User: The target is the putative HTH-type transcriptional repressor ExuR from Bacillota.

Target sequence: MEEMKRMTLEEIAAAIGISRTTIYKVLAGKGNVSEKTRHTVMEALERYHYVQNKNARNLAMNRQYTIGYAGFRSRSANYFAPKVRAGIDRAVEEFGDDGLHVVIAEFDVEKPWEQAEAVERMLVQGIRDFVLAFSDEQVIEVILEQLKREGCRVVLLSRNLGKEHENYYVGVDYYKSGQLAAELLGKMLSGKGKVFIPVTAEYGGNQDIQARLAGFLKKLEEYPEYEVLPIVHGLMEGERVYEETVSCIEREPALVGIFDLTYRLDMTAKALRDSGRWDIKLVGFDLYTEIEKDIEDSTIDAVVYQDLSKQAYLGMKILFEEMCDGIVHEKRNFYSKLEIIMSGNLCCFRDE

Starting minibinder: MEFKELLIQSRELIAKLNAGEGEPEEMAKRVSEIFDMLEDRMNEFKRLYKETTDKKLKLLYQIGINNAENNLMHLGFAYNEWRKRQ

Computed backbone of the complex, before any changes:
């Protein structure tokens, strides 16, 4: 019993003088293998404990599994792309000795057609497994149709489509993130009053923004003492975010809360700070350099945070497990945790 | 059949085998068909690898070889285990 030696398929093949391909033929029940060869292979597989050590197996078989990543770069902050890259680096560190290789393409968030060009180059390289962080829903739909025709596996990272699809999704549940923000405001506020919701412009479909807004409004129904002001849409520029927030504060003495759905939470916070209205509660999303001091001094009362690095790591792991081990995941949506950051726990997220 | 579609069909068949699905005669035939296609494509990539001096093409053909062999291996083990359960 303890005389059994653990061996890779390469080592077994060498020990019995039979190719790895012939071993696969025997296992698959192919009829063009002699009975002597079949007996030899099956006896060896029983005698030598086959070790499914991914590292040793992949090295012995000289295997490489390549995933293509194509995702956007934010222009305004060291936010999305560096966090995603850290998660990819973690996956390569963990699975690289098992044969994982990642080809990375980053594109300007405002030039989504460059994602299509990057994916095309990766297809020419023979890549058929992708993690994609899209910036424009129409462009990604064209890419996904092409990838479906090419028989590719895809993980959509951090942003999902607004419709049903067959690809994997790794990211947050944006509807629930909006519900959580409403719960935060409902629990932080007292009395009654009005809530201001500044919303960014439509940007390539913005299904994450639509879902967050829907979730917020639905959950806020449990707090009928708070009235939502007419929602202000189309706020792309920081100056416009600032101006609309100042105007709202001046116009609405009953304003008690702000639910920020812009990409410029820093400017909403600045407007609030400049107004001197310390009683207004502000909730937004994400963590980036420009808002850290505003969270620290509670100008921003809370943000709902998602761990982009962990999302990227998981997206790579899902595809690698399928490529390497044949593991097919039953679920399509891998929702990452929603976390709340306030002044009291901000320090715990600075070193991630 | 294109290689990418062959890989998809191989992975779907492996999933069926791992789930214990399928009838014995049908599965044996399907496994044999997919196995042969994978082996043929692997040998084609090996030939192309030897014929080219382009370093980028050598990498692409090596990726093809690796993907085909990985699928041959997993298909073999999945079918062997599935057969034991029948």
């Amino acid at each position: 019993m303890e005389e059994m030696k653990r061996m890779t398929l390469e080592e077994i093949a060498a020990a019995i003088g039979i190719s790895r391909t012939t071993i696969y033929k025997v296992l698959a029940g192919k009829g063009n293998v002699s009975e002597k060869t079949r007996h030899t292979v099956m006896e060896a597989l029983e005698r030598y404990h086959y070790v499914q050590n991914k590292n040793a197996r992949n090295l012995a078989m000289n295997r490489q599994y390549t995933i293509g990543y194509a995702g956007f770069r934010s222009r305004s902050a060291n936010y999305f792309a560096p966090k995603v890259r850290a998660g990819i680096d973690r996956a390569v560190e963990e699975f690289g000795d098992d044969g994982l290789h990642v080809v990375i393409a980053e594109f300007d968030v405002e030039k989504p057609w460059e994602q299509a060009e990057a994916v095309e180059r990766m297809l020419v390289q023979g890549i058929r497994d992708f993690v994609l962080a899209f910036s424009d829903e129409q462009v990604i739909e064209v890419i996904l149709e092409q990838l479906k025709r090419e028989g590719c596996r895809v993980v959509l990272l951090s942003r999902n489509l607004g419709k049903e699809h067959e690809n994997y999704y790794v990211g947050v549940d944006y509807y629930k993130s909006g519900q959580l923000a409403a719960e935060l405001l409902g629990k932080m506020l007292s009395g009654k009053g009005k809530v201001f919701i500044p919303v960014t412009a439509e940007y390539g479909g913005n299904q994450d923004i639509q879902a967050r807004l829907a979730g917020f409004l639905k959950k806020l129904e449990e707090y009928p003492e708070y009235e939502v002001l007419p929602i202000v849409h189309g706020l792309m520029e920081g100056e416009r975010v600032y101006e609309e927030t100042v105007s709202c504060i001046e116009r609405e003495p009953a304003l008690v809360g702000i639910f920020d759905l812009t990409y410029r939470l820093d400017m909403t916070a600045k407007a609030l700070r400049d107004s001197g209205r310390w009683d207004i509660k502000l909730v937004g999303f994400d963590l980036y350099t420009e808002i850290e001091k505003d969270i620290e001094d509670s100008t921003i009362d809370a943000v709902v945070y998602q761990d982009l690095s962990k999302q990227a790591y998981l997206g790579m792991k899902i595809l690698f497990e399928e490529m390497c081990d044949g593991i097919v995941h039953e679920k399509r949506n891998f929702y990452s945790k929603l976390e709340i950051i306030m002044s009291g726990n901000l320090c715990c997220f600075r070193d991630e | 059949m294109e290689f990418k579609e062959l890989l998809i069909q191989s992975r779907e068949l492996i999933a069926k085998l791992n789930a214990g699905e399928g009838e014995p005669e049908e599965m044996a035939k399907r496994v044999s068909e997919i196995f042969d296609m994978l082996e043929d494509r692997m040998n084609e990539f090996k030939r192309l690898y030897k014929e080219t001096t382009d370093k980028k093409l050598k990498l692409l053909y090596q990726i093809g070889i690796n993907n085909a062999e990985n699928n041959l291996m997993h298909l073999g083990f999945a079918y062997n285990e599935w057969r034991k359960r029948q």

All structures and binding outcomes here are computational predictions, with nothing measured.

What do the binder swaps R11E in helix 1 and N67T in helix 3 do?

Expert: Computed binding goes down. R11 sits near the target's like-charged R153, so reversing its charge might seem helpful, and N67 has no steady contact. The mutant cannot be placed reliably, leaving the cause unclear.

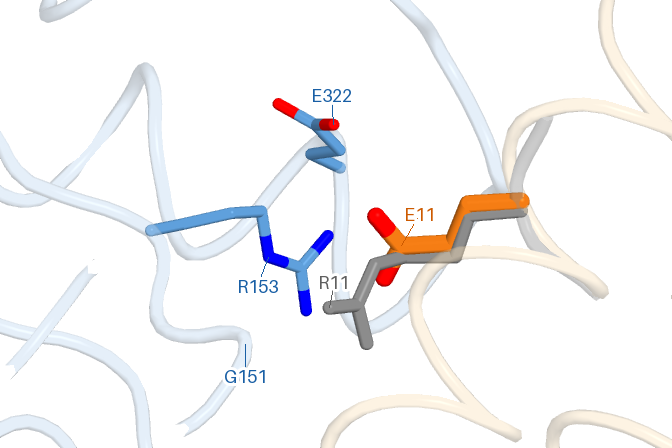
R11E on the earlier pose, with the old side chain gray, the new one orange, and target G151, R153 and E322 blue. These views use one predicted model apiece and draw its polar contacts as dashes; the text counts only contacts that most of the models share.

User: What about I8K in helix 1?

Expert: Computed binding goes up. I8 has no stable partner, whereas K8 lies against target E150. The binder shifts, forming salt bridges from its E2 to target R149 and its R11 to target E120, which may explain the gain. I8K is kept.

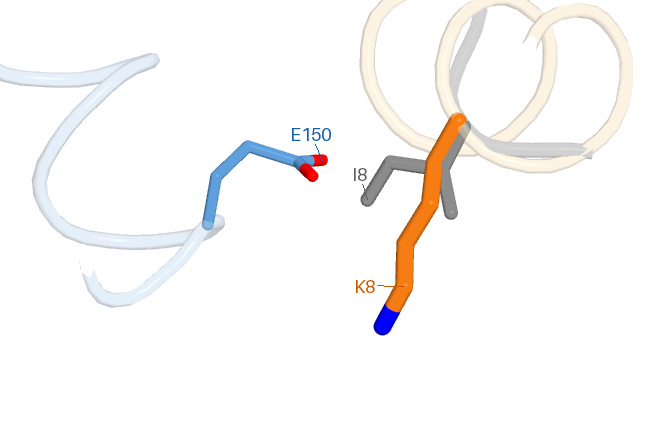
I8K beside target E150, with the old binder laid onto the new pose.

User: And K4H, N18Y and I63W together?

Expert: This mutant is expected to be a weaker binder. Beforehand, K4 touches target R149, N18 has no steady partner, and I63 in helix 3 nestles against target W113, A116 and V139. Tryptophan may crowd that patch, but the new pose is uncertain and no swap is isolated.

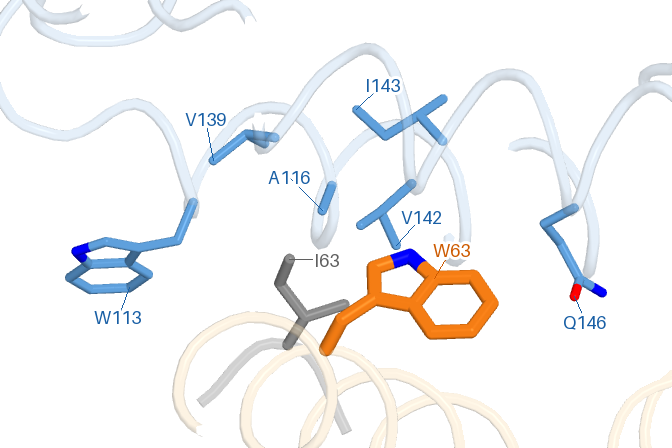
I63W among target W113, A116, V139 and V142.

User: How does F77R in helix 3 fare?

Expert: Computed binding drops sharply. F77 rests against target L27, Y50 and Q52, and with arginine no dependable pose emerges. A charge probably suits this largely hydrophobic surface poorly.

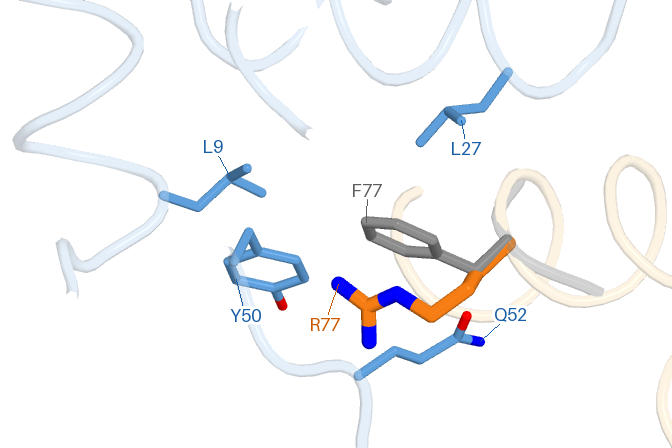
F77R on the earlier pose, with target L9, L27, Y50 and Q52.

User: What about M73K, one turn away?

Expert: Computed binding falls. M73 lies against target L9 and Y24, where lysine's charge may be costly to bury, though the mutant's placement is uncertain.

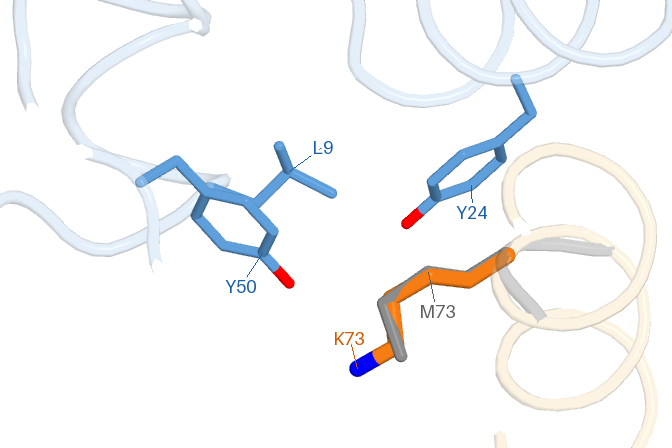
M73K on the earlier pose, with target L9, Y24 and Y50.

User: What if helix 3 takes E69L and R83L?

Expert: A much weaker binder is expected. E69 forms a salt bridge with target R20 and a hydrogen bond with target Y24, while R83 only grazes target V26, L27 and G29. Leucine cannot make those polar bonds, but with paired swaps and no reliable pose, neither can be singled out.

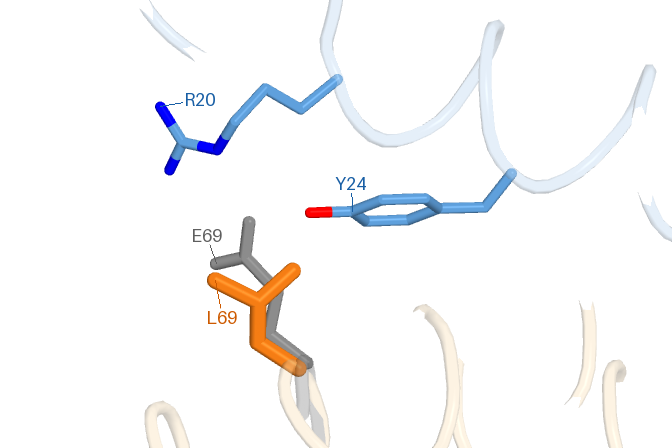
E69L on the earlier pose, with target R20 and Y24.

User: Does L59I in helix 3 change anything?

Expert: Computed binding rises. L59 touches target W113 and V139, while I59 retains only W113, so the contacts do not explain the gain. L59I joins I8K in the best design so far.

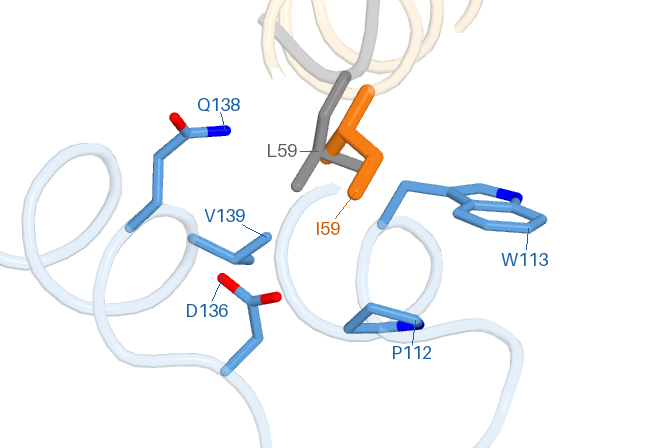
L59I near target W113, D136, Q138 and V139.

User: What about K4Q with F77Y?

Expert: Computed binding goes up greatly, and both swaps carry forward. Q4 stays against target Q146 and R149 but loses lysine's salt bridge to E145. The ring at binder position 77 moves from target L9, L27, Y50 and Q52 to M42, L45 and E46, hydrogen bonding to E46. Binder N80 also gains a hydrogen bond to the target's V26 backbone, while binder S32 loses one to target K30. An aromatic ring with a hydroxyl plausibly helps, though its share cannot be separated from that of K4Q.

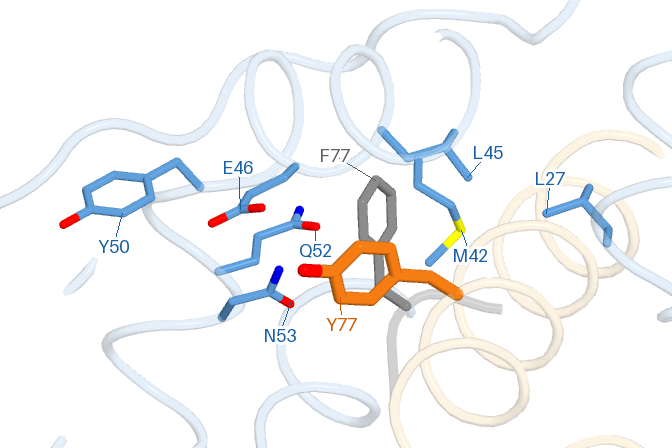
F77Y among target L27, M42, L45, E46 and Y50.

User: And going back with I59L?

Expert: Computed binding goes down. Leucine regains target V139, but binder F35, E69 and N70 lose touch with target L27, L9 and R121, respectively. Isoleucine's shape may seat the whole binder better, and it stays.

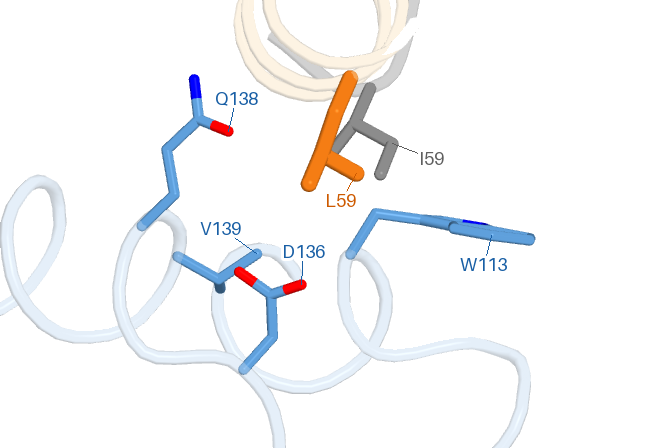
I59L near target W113, Q138 and V139.

User: How do L7F, N70E and Y79F do together?

Expert: The mutant is expected to bind more weakly. E70 adds a salt bridge to target R121, which N70 already touches. Position 7 skims target E120 and Q146 either way, and position 79 loses its faint contact with target A28. Binder Q4 also leaves target Q146 and R149, which may outweigh the new bridge.

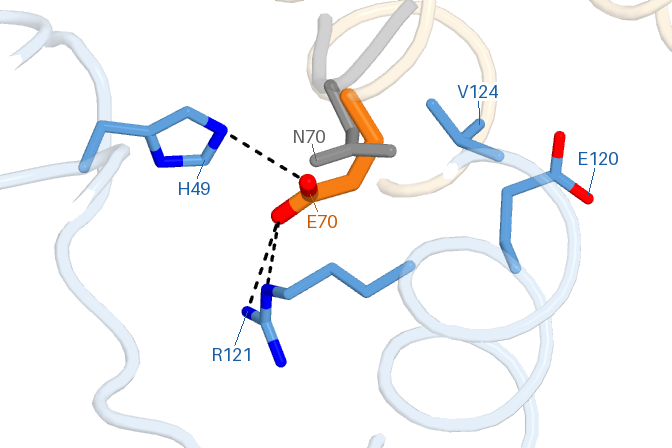
N70E with target E120, R121 and V124.

User: What about Q4L, N70T and M73Q?

Expert: This is expected to be a stronger binder, and it becomes the best design so far. L4 keeps target Q146 and R149, and T70 touches target E120 as well as R121. Where M73 reaches only target L9, Q73 adds Y24, Q52 and a hydrogen bond to Y50. Glutamine offers polarity without lysine's charge, which may suit this site, but the gain belongs to the swaps as a group.

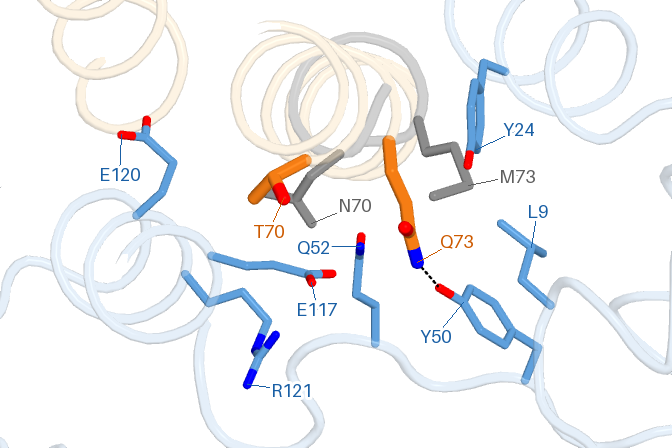
M73Q and N70T with target L9, Y24, Y50, Q52, E120 and R121.

User: And L7Y with H74S?

Expert: Computed binding falls steeply. L7 only brushes target E120 and Q146, whereas H74 in helix 3 lies against target Q52 and V124. Serine may be too short to span them, or tyrosine too bulky at position 7. The mutant has no trustworthy pose to settle it.

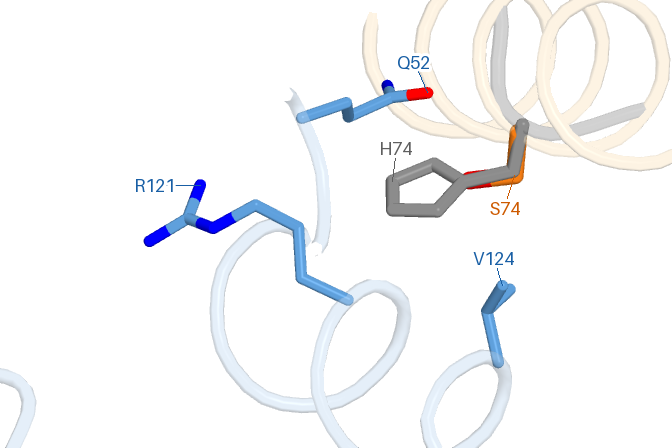
H74S on the earlier pose, with target Q52, R121 and V124.

User: What comes of E2D, I59L and W82Y?

Expert: Computed binding is about the same. D2 preserves the salt bridge to target R149, L59 adds target V139 to W113, and position 82 has no lasting contact either way. The contacts do not show why leucine is tolerated in this combination. None of these swaps is kept.

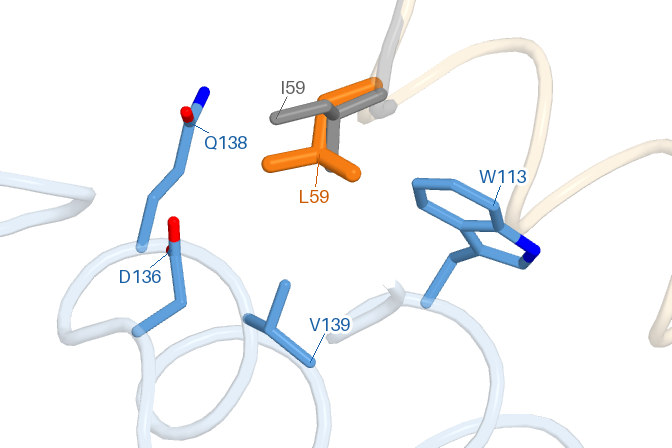
I59L beside target W113, D136 and V139.

User: What does H74Q do alone?

Expert: Computed binding goes down. Q74 holds on to target V124 but loses Q52, suggesting that histidine's ring spans the two better.

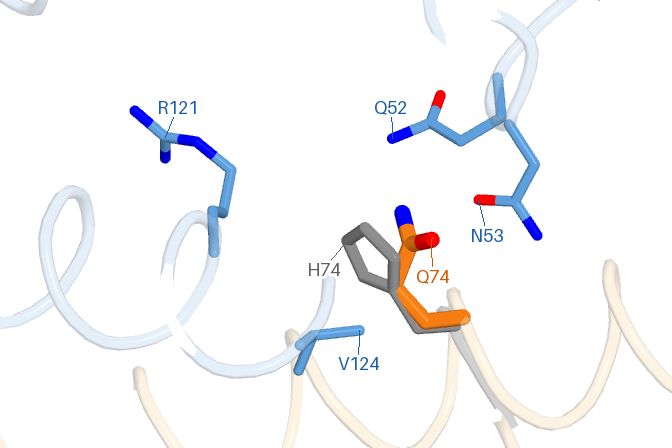
H74Q with target Q52, N53, R121 and V124.

User: And the charge reversal E69R?

Expert: Computed binding holds roughly level. R69 gives up the bonds to target R20 and Y24, and binder S32 and F35 lose contacts too. These losses leave the outcome unexplained, but they caution against blaming the drop with E69L and R83L on the missing salt bridge alone. E69 stays.

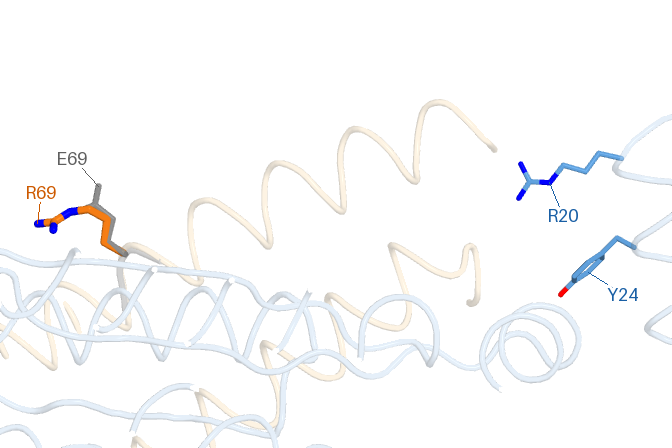
E69R with target R20 and Y24.

User: What about A78Q in helix 3?

Expert: Computed binding is essentially unchanged. Neither side chain makes steady contact with the target, and A78 is retained.

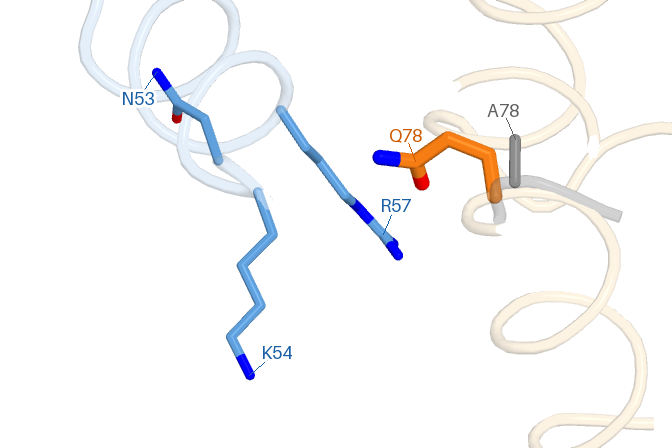
A78Q with target N53, K54 and R57.

User: Which design is best overall, and what does this target want?

Expert: The best carries K4L, I8K, L59I, N70T, M73Q and F77Y, and is expected to be a far stronger binder than the start.

Its sequence: MEFLELLKQSRELIAKLNAGEGEPEEMAKRVSEIFDMLEDRMNEFKRLYKETTDKKLKILYQIGINNAETNLQHLGYAYNEWRKRQ

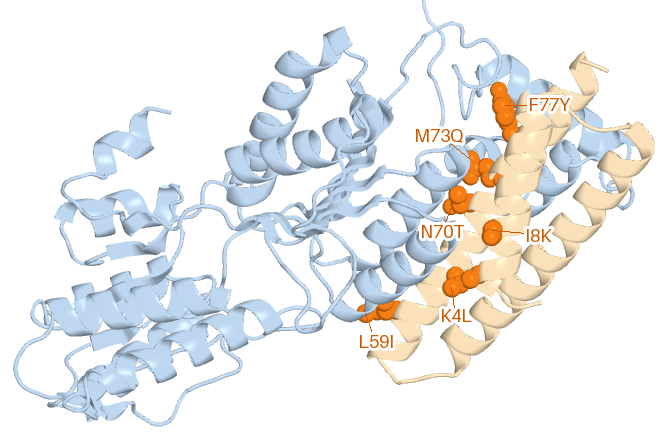
The final complex, with the target pale blue, the binder pale orange and side chains that differ from the start as orange spheres.

The predictions favor an interface centered on binder helix 3: isoleucines at 59 and 63 against target W113, histidine at 74 between target Q52 and V124, and an aromatic ring at 77. In the final model Y77 lies against target Y50 and Q52, so its earlier hydrogen bond to E46 is uncertain. Uncharged residues fit at 70 and 73, although the support for T70 and Q73, like that for L4 and Y77, comes from combined swaps.

Toward the binder's N-terminus, the favored design matches charges, with E2 at target R149, K8 at target E150, and R11 at target E120 and E150. In helix 2, F35 covers target Y24 and A28, while D36 and E39 pair with target K30 and K25, though no swap tests this helix.

The predictions argue against positive charge at 73 or 77, replacing H74, and, in most comparisons, leucine at 59. More tentatively, they disfavor large aromatics at 7 or 63, and leucines at 69 and 83 together.